Client: The target is a heme-binding protein from Coprobacillus cateniformis: MDYIQSHQLKSVGVRIVYKGLVIFQYLMDGKSEDIWLKRKERTVIESGHSSYYTFLHQDQYSTWIDNDNYTLGGGGFPITENQQVVGAICISGLKHDEDHQLIVEILRKLLKEDHL

The starting minibinder is: LSLKTAIINLIESIIAAIIAIIIAASKGDDGGKIVFSRKKVIRFLEQALKNAEEALKEMEKEDDDSEYMKINKENLKEAIRNLKELLEILKKNQ

The two are predicted to dock like this:
């Protein structure tokens, strides 16, 4: 489980934004462009949901489907404070559902270790 | 390979810090509890900063002049600056 997550992280770009600050961005394996990470961030911030949610509810986001500023696919996850999205965790480089699931599994693991 | 491990550790520690921020925010404003939650967030962010500085150190051992490594180095330096700025803001409001 931890090995699978660590292996998948070697193949992706990661971008984490909190309250307007890019607190982390890194591109693994020679990736030189962060355009998909930025699209996932925008999709999360403007939808108020994960980018995977917008994929599952495409009928509610029809004007975004062919718009290069958005991506209706997994890999963007909201950071929410008091029911307001204040940032995003973004991963890109796998299949879109795998990008989403990687974020979810990392969060689930760290929440189980809540006594860090 | 050592660099990749340092980056993975950094990713995990940043996400842990964000989880702590979310938990602190969800408890509401309760004077003493806000102080405890802020101290916990500061501690996690300090660990993320330490991991970021270690990752930069490992990255500088890599004698790699490729464009994507230059981009990643600049992004990591920016992350370190932003972590320091966030820590300063949180400590100032104590």
């Amino acid at each position: 489980m931890d090995y699978i997550q660590s292996h998948q992280l070697k193949s992706v770009g990661v971008r984490i934004v909190y309250k307007g600050l890019v607190i982390f961005q890194y591109l693994m394996d020679g990736k030189s462009e962060d355009i998909w990470l930025k699209r996932k961030e925008r999709t999360v911030i403007e939808s108020g949901h994960s980018s995977y949610y917008t994929f599952l509810h495409q009928d509610q986001y029809s004007t975004w489907i062919d718009n290069d500023n958005y991506t209706l696919g997994g890999g963007g996850f909201p950071i929410t404070e008091n029911q307001q999205v204040v940032g995003a965790i973004c991963i890109s480089g796998l299949k879109h559902d795998e990008d989403h699931q990687l974020i979810v599994e990392i969060l689930r693991k760290l929440l189980k270790e809540d006594h860090l | 390979l050592s660099l990749k491990t340092a980056i993975i550790n950094l990713i995990e520690s940043i996400i842990a810090a964000i989880i702590a921020i979310i938990i602190a925010a969800s408890k509401g404003d309760d004077g003493g509890k806000i102080v405890f939650s802020r101290k916990k967030v500061i501690r996690f962010l300090e660990q993320a900063l330490k991991n970021a500085e270690e990752a930069l150190k490992e990255m500088e051992k890599e004698d790699d002049d490729s464009e994507y490594m230059k981009i990643n180095k600049e992004n990591l330096k920016e992350a370190i600056r932003n972590l320091k700025e966030l820590l300063e803001i949180l400590k100032k409001n104590q």

Consultant: Every structure and binding verdict here comes from computation rather than experiment.

Client: Would I7N/F44Y/Y68L be worth keeping for binding?

Consultant: No, predicted binding declines. The binder's Ile7 lay against target Tyr26 and Met28, Phe44 against Leu116, and Tyr68 against Gly30. The mutant has no reliable pose, and no single edit can be blamed.

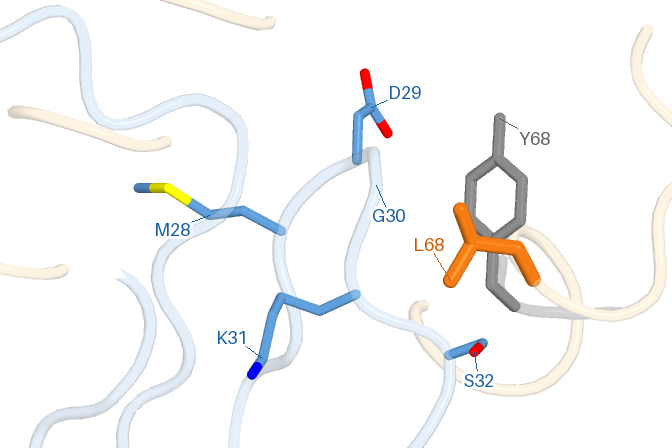
Y68L beside target Met28 to Ser32, with the old side chain gray, the new one orange and target residues blue. Here and below, any dashes link polar atoms that lie close in one sampled model; the text follows the consensus of the predictions, so the two can differ.

Client: Determine whether binding rises after L3F/I14Q/I21Y.

Consultant: No, it is predicted to fall. Binder Ile14 touched target Ile16, Ile23 and Phe24; polar glutamine keeps only Phe24. Binder position 21 loses target Tyr18, position 3 still only grazes Tyr26, and the pose shifts. Lost hydrophobic packing is a plausible cause.

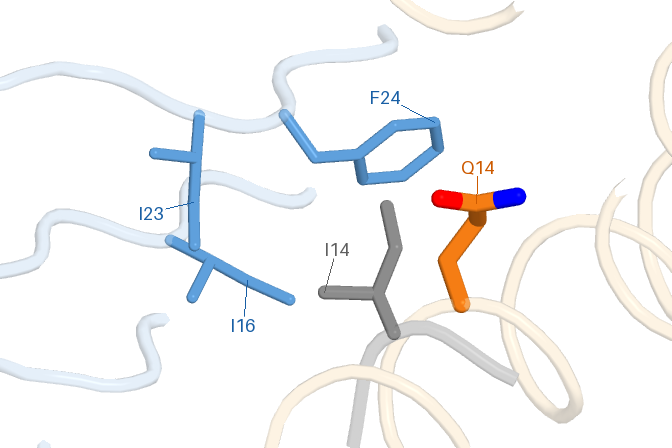
I14Q with target Ile16, Ile23 and Phe24.

Client: Does I8Y/N72G favour binding or disfavour it?

Consultant: It strongly disfavours it in the model, leaving no dependable pose. Binder Ile8 rested on target Ser6, Leu9 and Lys10, while Asn72 hydrogen-bonded to the backbone of target Leu27. Glycine has no side chain for that bond, though the bulky tyrosine may also matter.

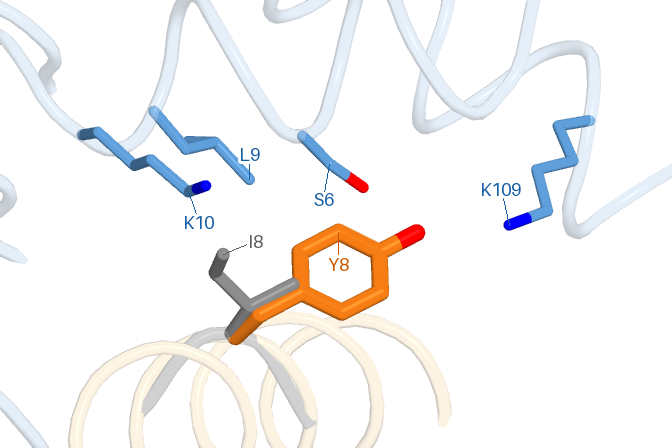
I8Y laid onto the earlier pose, with target Ser6, Leu9 and Lys10.

Client: Is I11Y expected to keep, gain or lose binding?

Consultant: It is likely to lose a great deal. Ile11, on the binder's first helix, nestles among target Leu9, Val14 and Phe24. Tyrosine yields no trustworthy pose, suggesting this greasy site cannot take a large, polar-tipped ring.

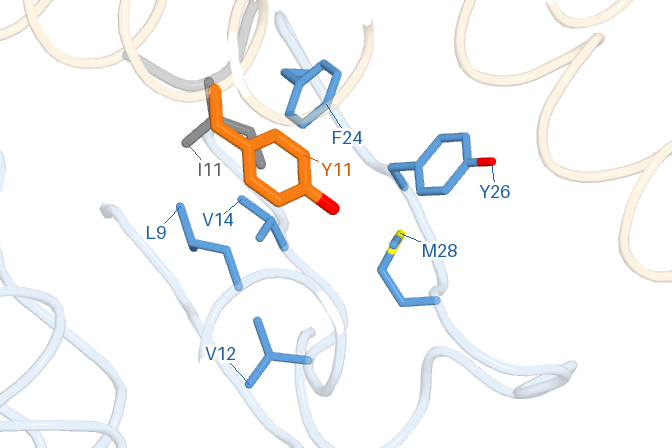
I11Y with target Leu9, Val14 and Phe24.

Client: State whether L3F/E12D/I15S is favourable for binding.

Consultant: Very unfavourable, by prediction, with no settled pose. Binder Leu3 and Glu12 only brushed the target, whereas Ile15 sat against target helix residues Ile106 and Leu110. That makes the small, polar serine my main suspect, though it is not isolated.

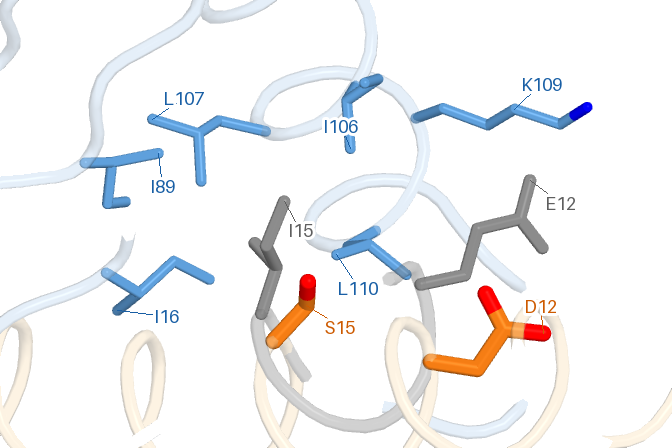
I15S and E12D with target Ile106, Lys109 and Leu110.

Client: If I22Y were adopted, would it help?

Consultant: No, predicted binding drops sharply. Binder Ile22 meets Ile79 on a target strand, and the mutant cannot be placed with confidence. A compact aliphatic side chain probably fits better.

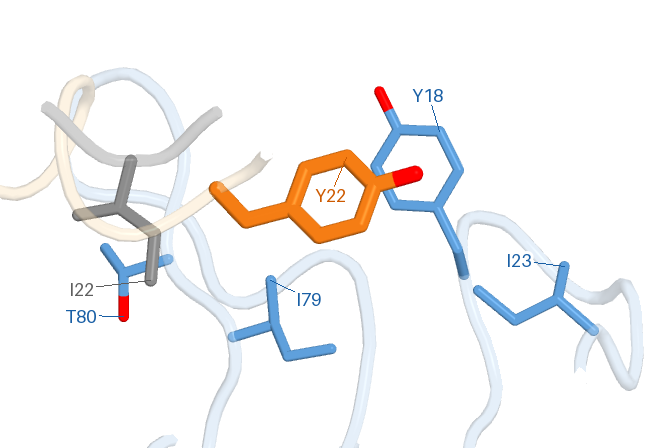
I22Y with target Tyr18, Ile23 and Ile79.

Client: Does binding rise after A25N?

Consultant: Yes, in the prediction it rises. Binder Ala25 merely touched target Glu81; asparagine keeps that contact and adds a hydrogen bond, its amide suiting the acidic neighbour. Binder Ile15 also picks up target Ile89. This mutant becomes the incumbent.

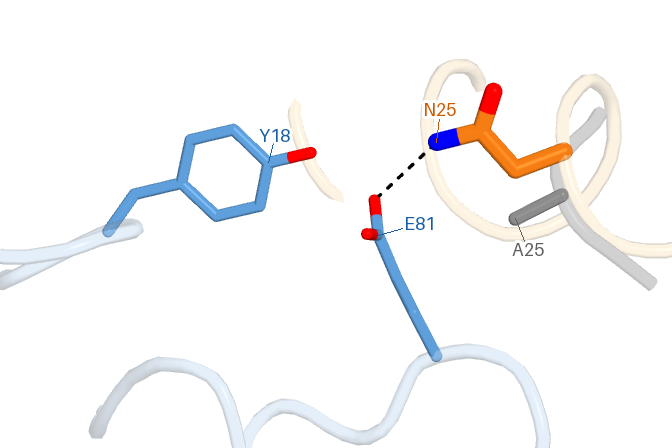
A25N with target Tyr18 and Glu81.

Client: Does N72L favour binding or disfavour it?

Consultant: It is predicted to disfavour it heavily, and no reliable pose emerges. Asn72, on the binder's third helix, contacts target Tyr26 and Leu27 and bonds to the latter's backbone. Leucine, like glycine earlier, cannot make that bond, which points to the amide's importance.

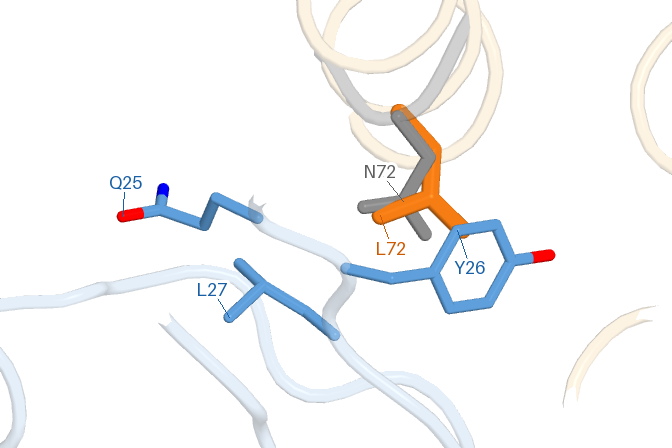
N72L laid onto the earlier pose, with target Gln25, Tyr26 and Leu27.

Client: Should N82Q keep, gain or lose binding?

Consultant: It is likely to lose binding. In the incumbent, binder Asn82 only skims target Leu21 and Val22; the longer glutamine skims Val22 and Ile23. Binder Glu12 also loses target Met1 and Leu110. These small changes do not clearly explain the decline.

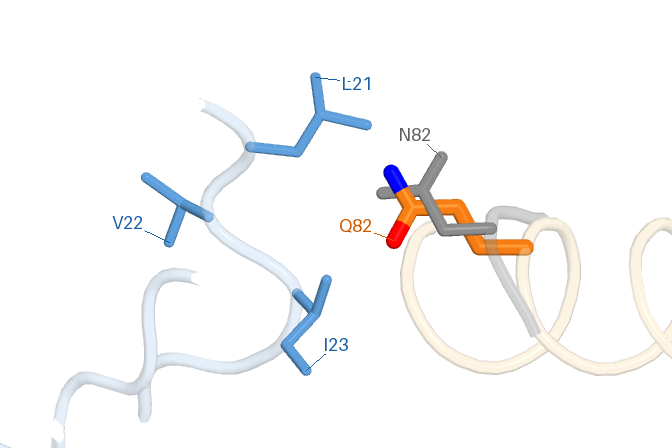
N82Q with target Leu21, Val22 and Ile23.

Client: Is K4R/L10F/I22Y favourable or unfavourable?

Consultant: Strongly unfavourable, as modelled. Binder Arg4 keeps the salt bridge to target Asp29 and adds a bond to Leu9's backbone. Binder Phe10 still meets target Phe24, and Tyr22 reaches Tyr18 as well as Ile79. Yet the pose shifts, pulling binder Ile11 off Phe24. I22Y already fares badly alone and may contribute.

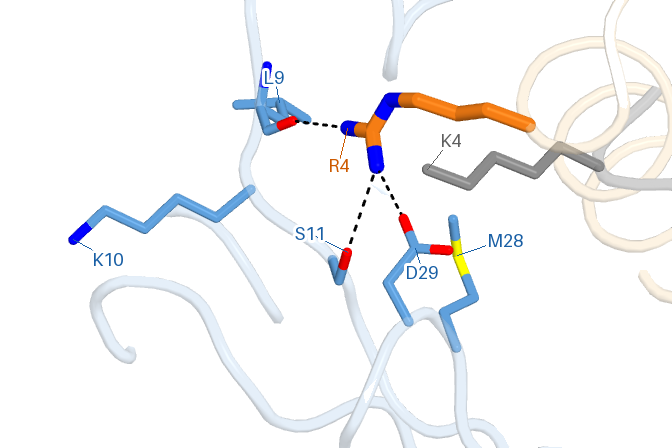
K4R with target Leu9, Lys10 and Asp29.

Client: Would L10F alone be worth keeping?

Consultant: No, computed binding declines steeply. Binder Leu10 rested on target Phe24, which phenylalanine hardly reaches. The pose moves, and binder Lys4 loses its salt bridge to target Asp29. The ring seems too bulky to sit there without displacing the helix.

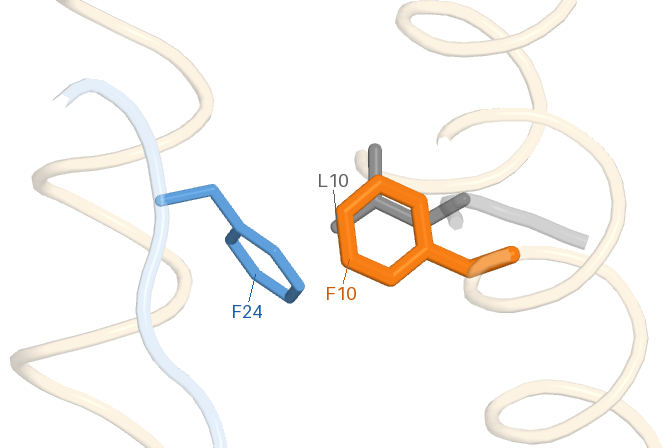
L10F with target Phe24.

Client: Determine whether binding rises after Y68N/E85K.

Consultant: Yes, the predicted rise is large. Binder Tyr68 leaned on Gly30 and Ser32 in a target loop; asparagine stays against Gly30 and hydrogen-bonds to the backbone of Leu27 and Lys31. Binder position 85 makes no lasting contact either way, so Asn68 is the likelier cause, though unproven. Both edits join the incumbent.

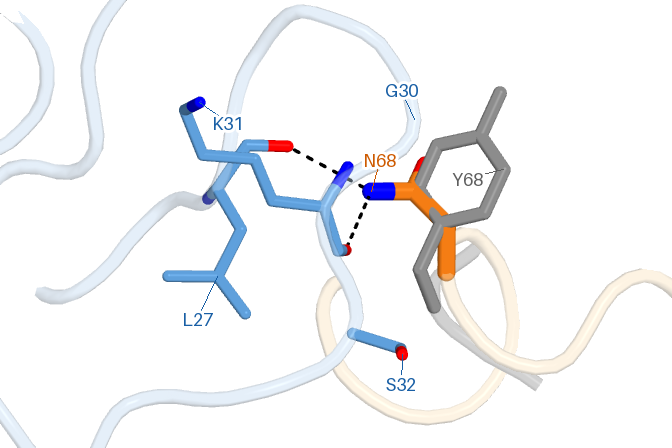
Y68N with target Leu27, Gly30, Lys31 and Ser32.

Client: Does L10S/I18F favour binding or disfavour it?

Consultant: Neither, the prediction suggests. Binder Ser10 lets go of target Phe24, while Phe18 adds target Ile16 and Ile89 to the existing Tyr18, Ile23 and Ile79 contacts. The pose shifts, and gains may offset losses. The incumbent stands.

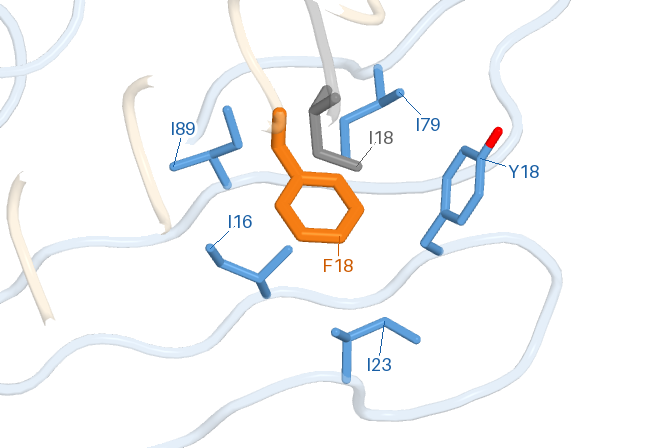
I18F with target Ile16, Tyr18, Ile23, Ile79 and Ile89.

Client: Is L10A/I21L/E62S expected to keep, gain or lose binding?

Consultant: It is likely to gain. Binder Ala10 still touches target Phe24, Leu21 keeps target Tyr18, and loop position 62 has no stable contact before or after. Binder Lys4 gains the Asp29 salt bridge and a bond to target Lys10's backbone. Alanine may let the helix settle better, but the credit cannot be divided. All three are carried forward.

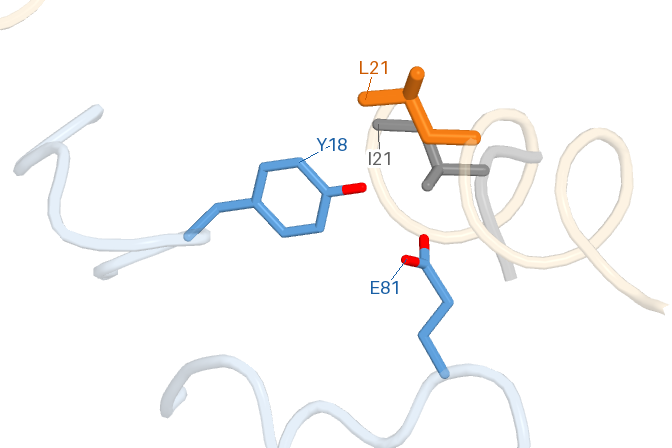
I21L with target Tyr18 and Glu81.

Client: State whether N82L is favourable for binding.

Consultant: It is predicted to be highly unfavourable. Binder Asn82 now touches target Leu21 and Val22 and hydrogen-bonds to Val22's backbone. Leucine loses all that and meets target Phe24 in a shifted pose. Since glutamine also fares worse, both the amide and its short reach appear to matter.

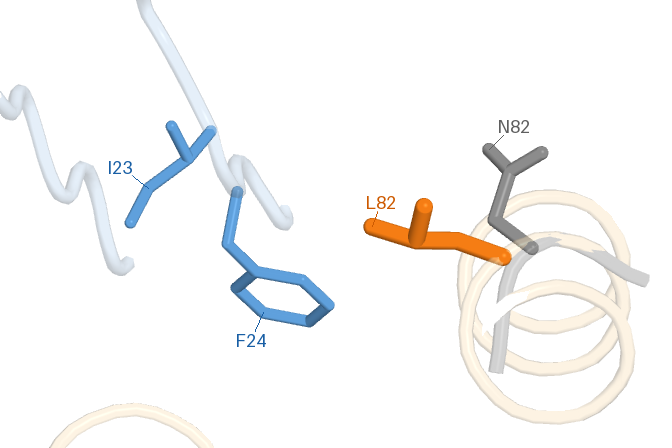
N82L with target Ile23 and Phe24, the old binder laid onto the new pose.

Client: If I7M were adopted, would binding improve?

Consultant: No, modelled binding declines. At binder position 7, both side chains contact target Phe24 and Tyr26, so the contacts do not explain it. Flexible methionine may simply cost more to hold in place.

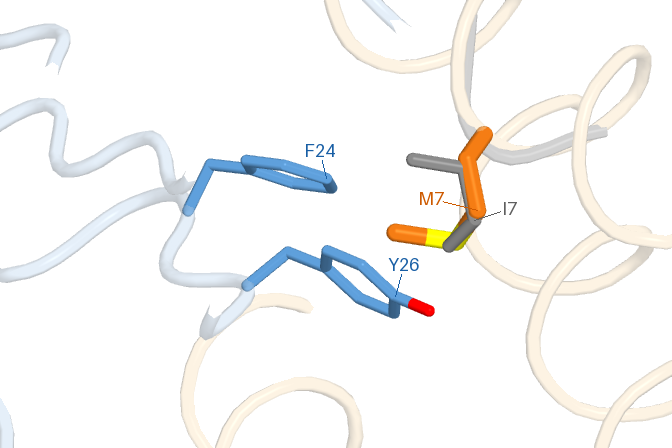
I7M with target Phe24 and Tyr26.

Client: Does binding rise after A10M/I18F?

Consultant: No, it is expected to fall. Binder Met10 adds target Tyr26 to Phe24, and Phe18 keeps target Ile23 while trading Ile79 for Ile16, Tyr18 and Ile89. However, the pose shifts and binder Lys4 loses its hold on target Lys10 and Asp29. The combined bulk may unseat the helix.

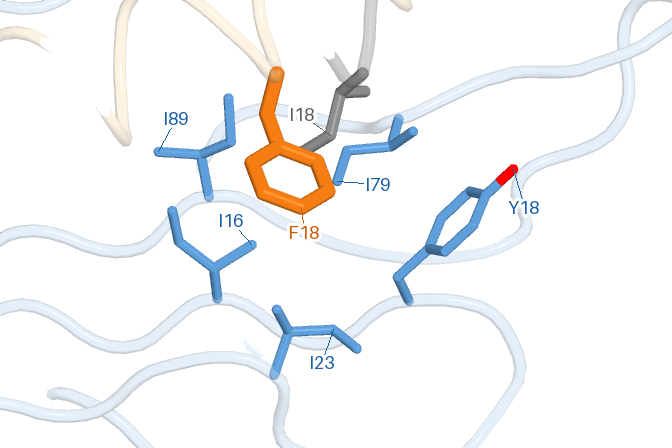
I18F with target Ile16, Tyr18, Ile23 and Ile89.

Client: Which design is best overall?

Consultant: The incumbent carrying L10A/I21L/A25N/E62S/Y68N/E85K, which has a confident modelled interface and is predicted to bind far better than the start: LSLKTAIINAIESIIAAIIALIIANSKGDDGGKIVFSRKKVIRFLEQALKNAEEALKEMEKSDDDSENMKINKENLKEAIRNLKKLLEILKKNQ

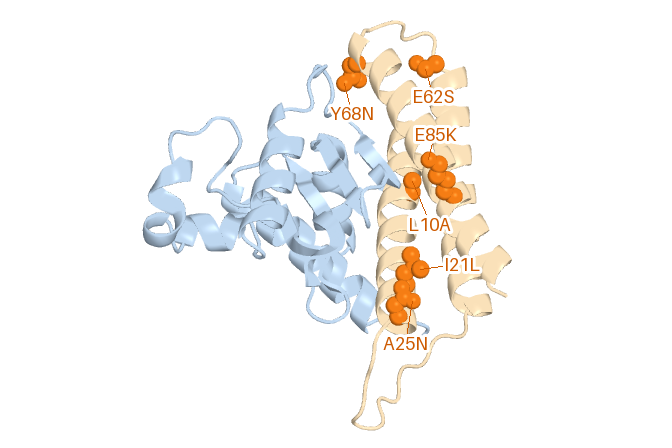
The final complex, with the target pale blue, the binder pale orange and side chains that differ from the start as orange spheres.

Client: What does this target want from a binder?

Consultant: The predictions favour an aliphatic face on the binder's first helix. Isoleucines 7, 11, 14, 15, 18, 19 and 22 cover a hydrophobic target surface that includes Val14, Ile23, Phe24, Ile79 and Leu110. Alanine at binder position 10 and leucine at 21 suit it too, though they arrive together.

Around that face, the predictions favour short amides: binder Asn25 bonding to target Glu81, and Asn68, Asn72 and Asn82 bonding to target backbone between Val22 and Lys31. Binder Lys4 supplies a positive partner for target Asp29.

They argue against tyrosine at binder positions 11 and 22, phenylalanine at 10, methionine at 7, and replacing Asn72 or Asn82. Polar residues at 14 and 15 also look risky, although they appear only alongside other edits.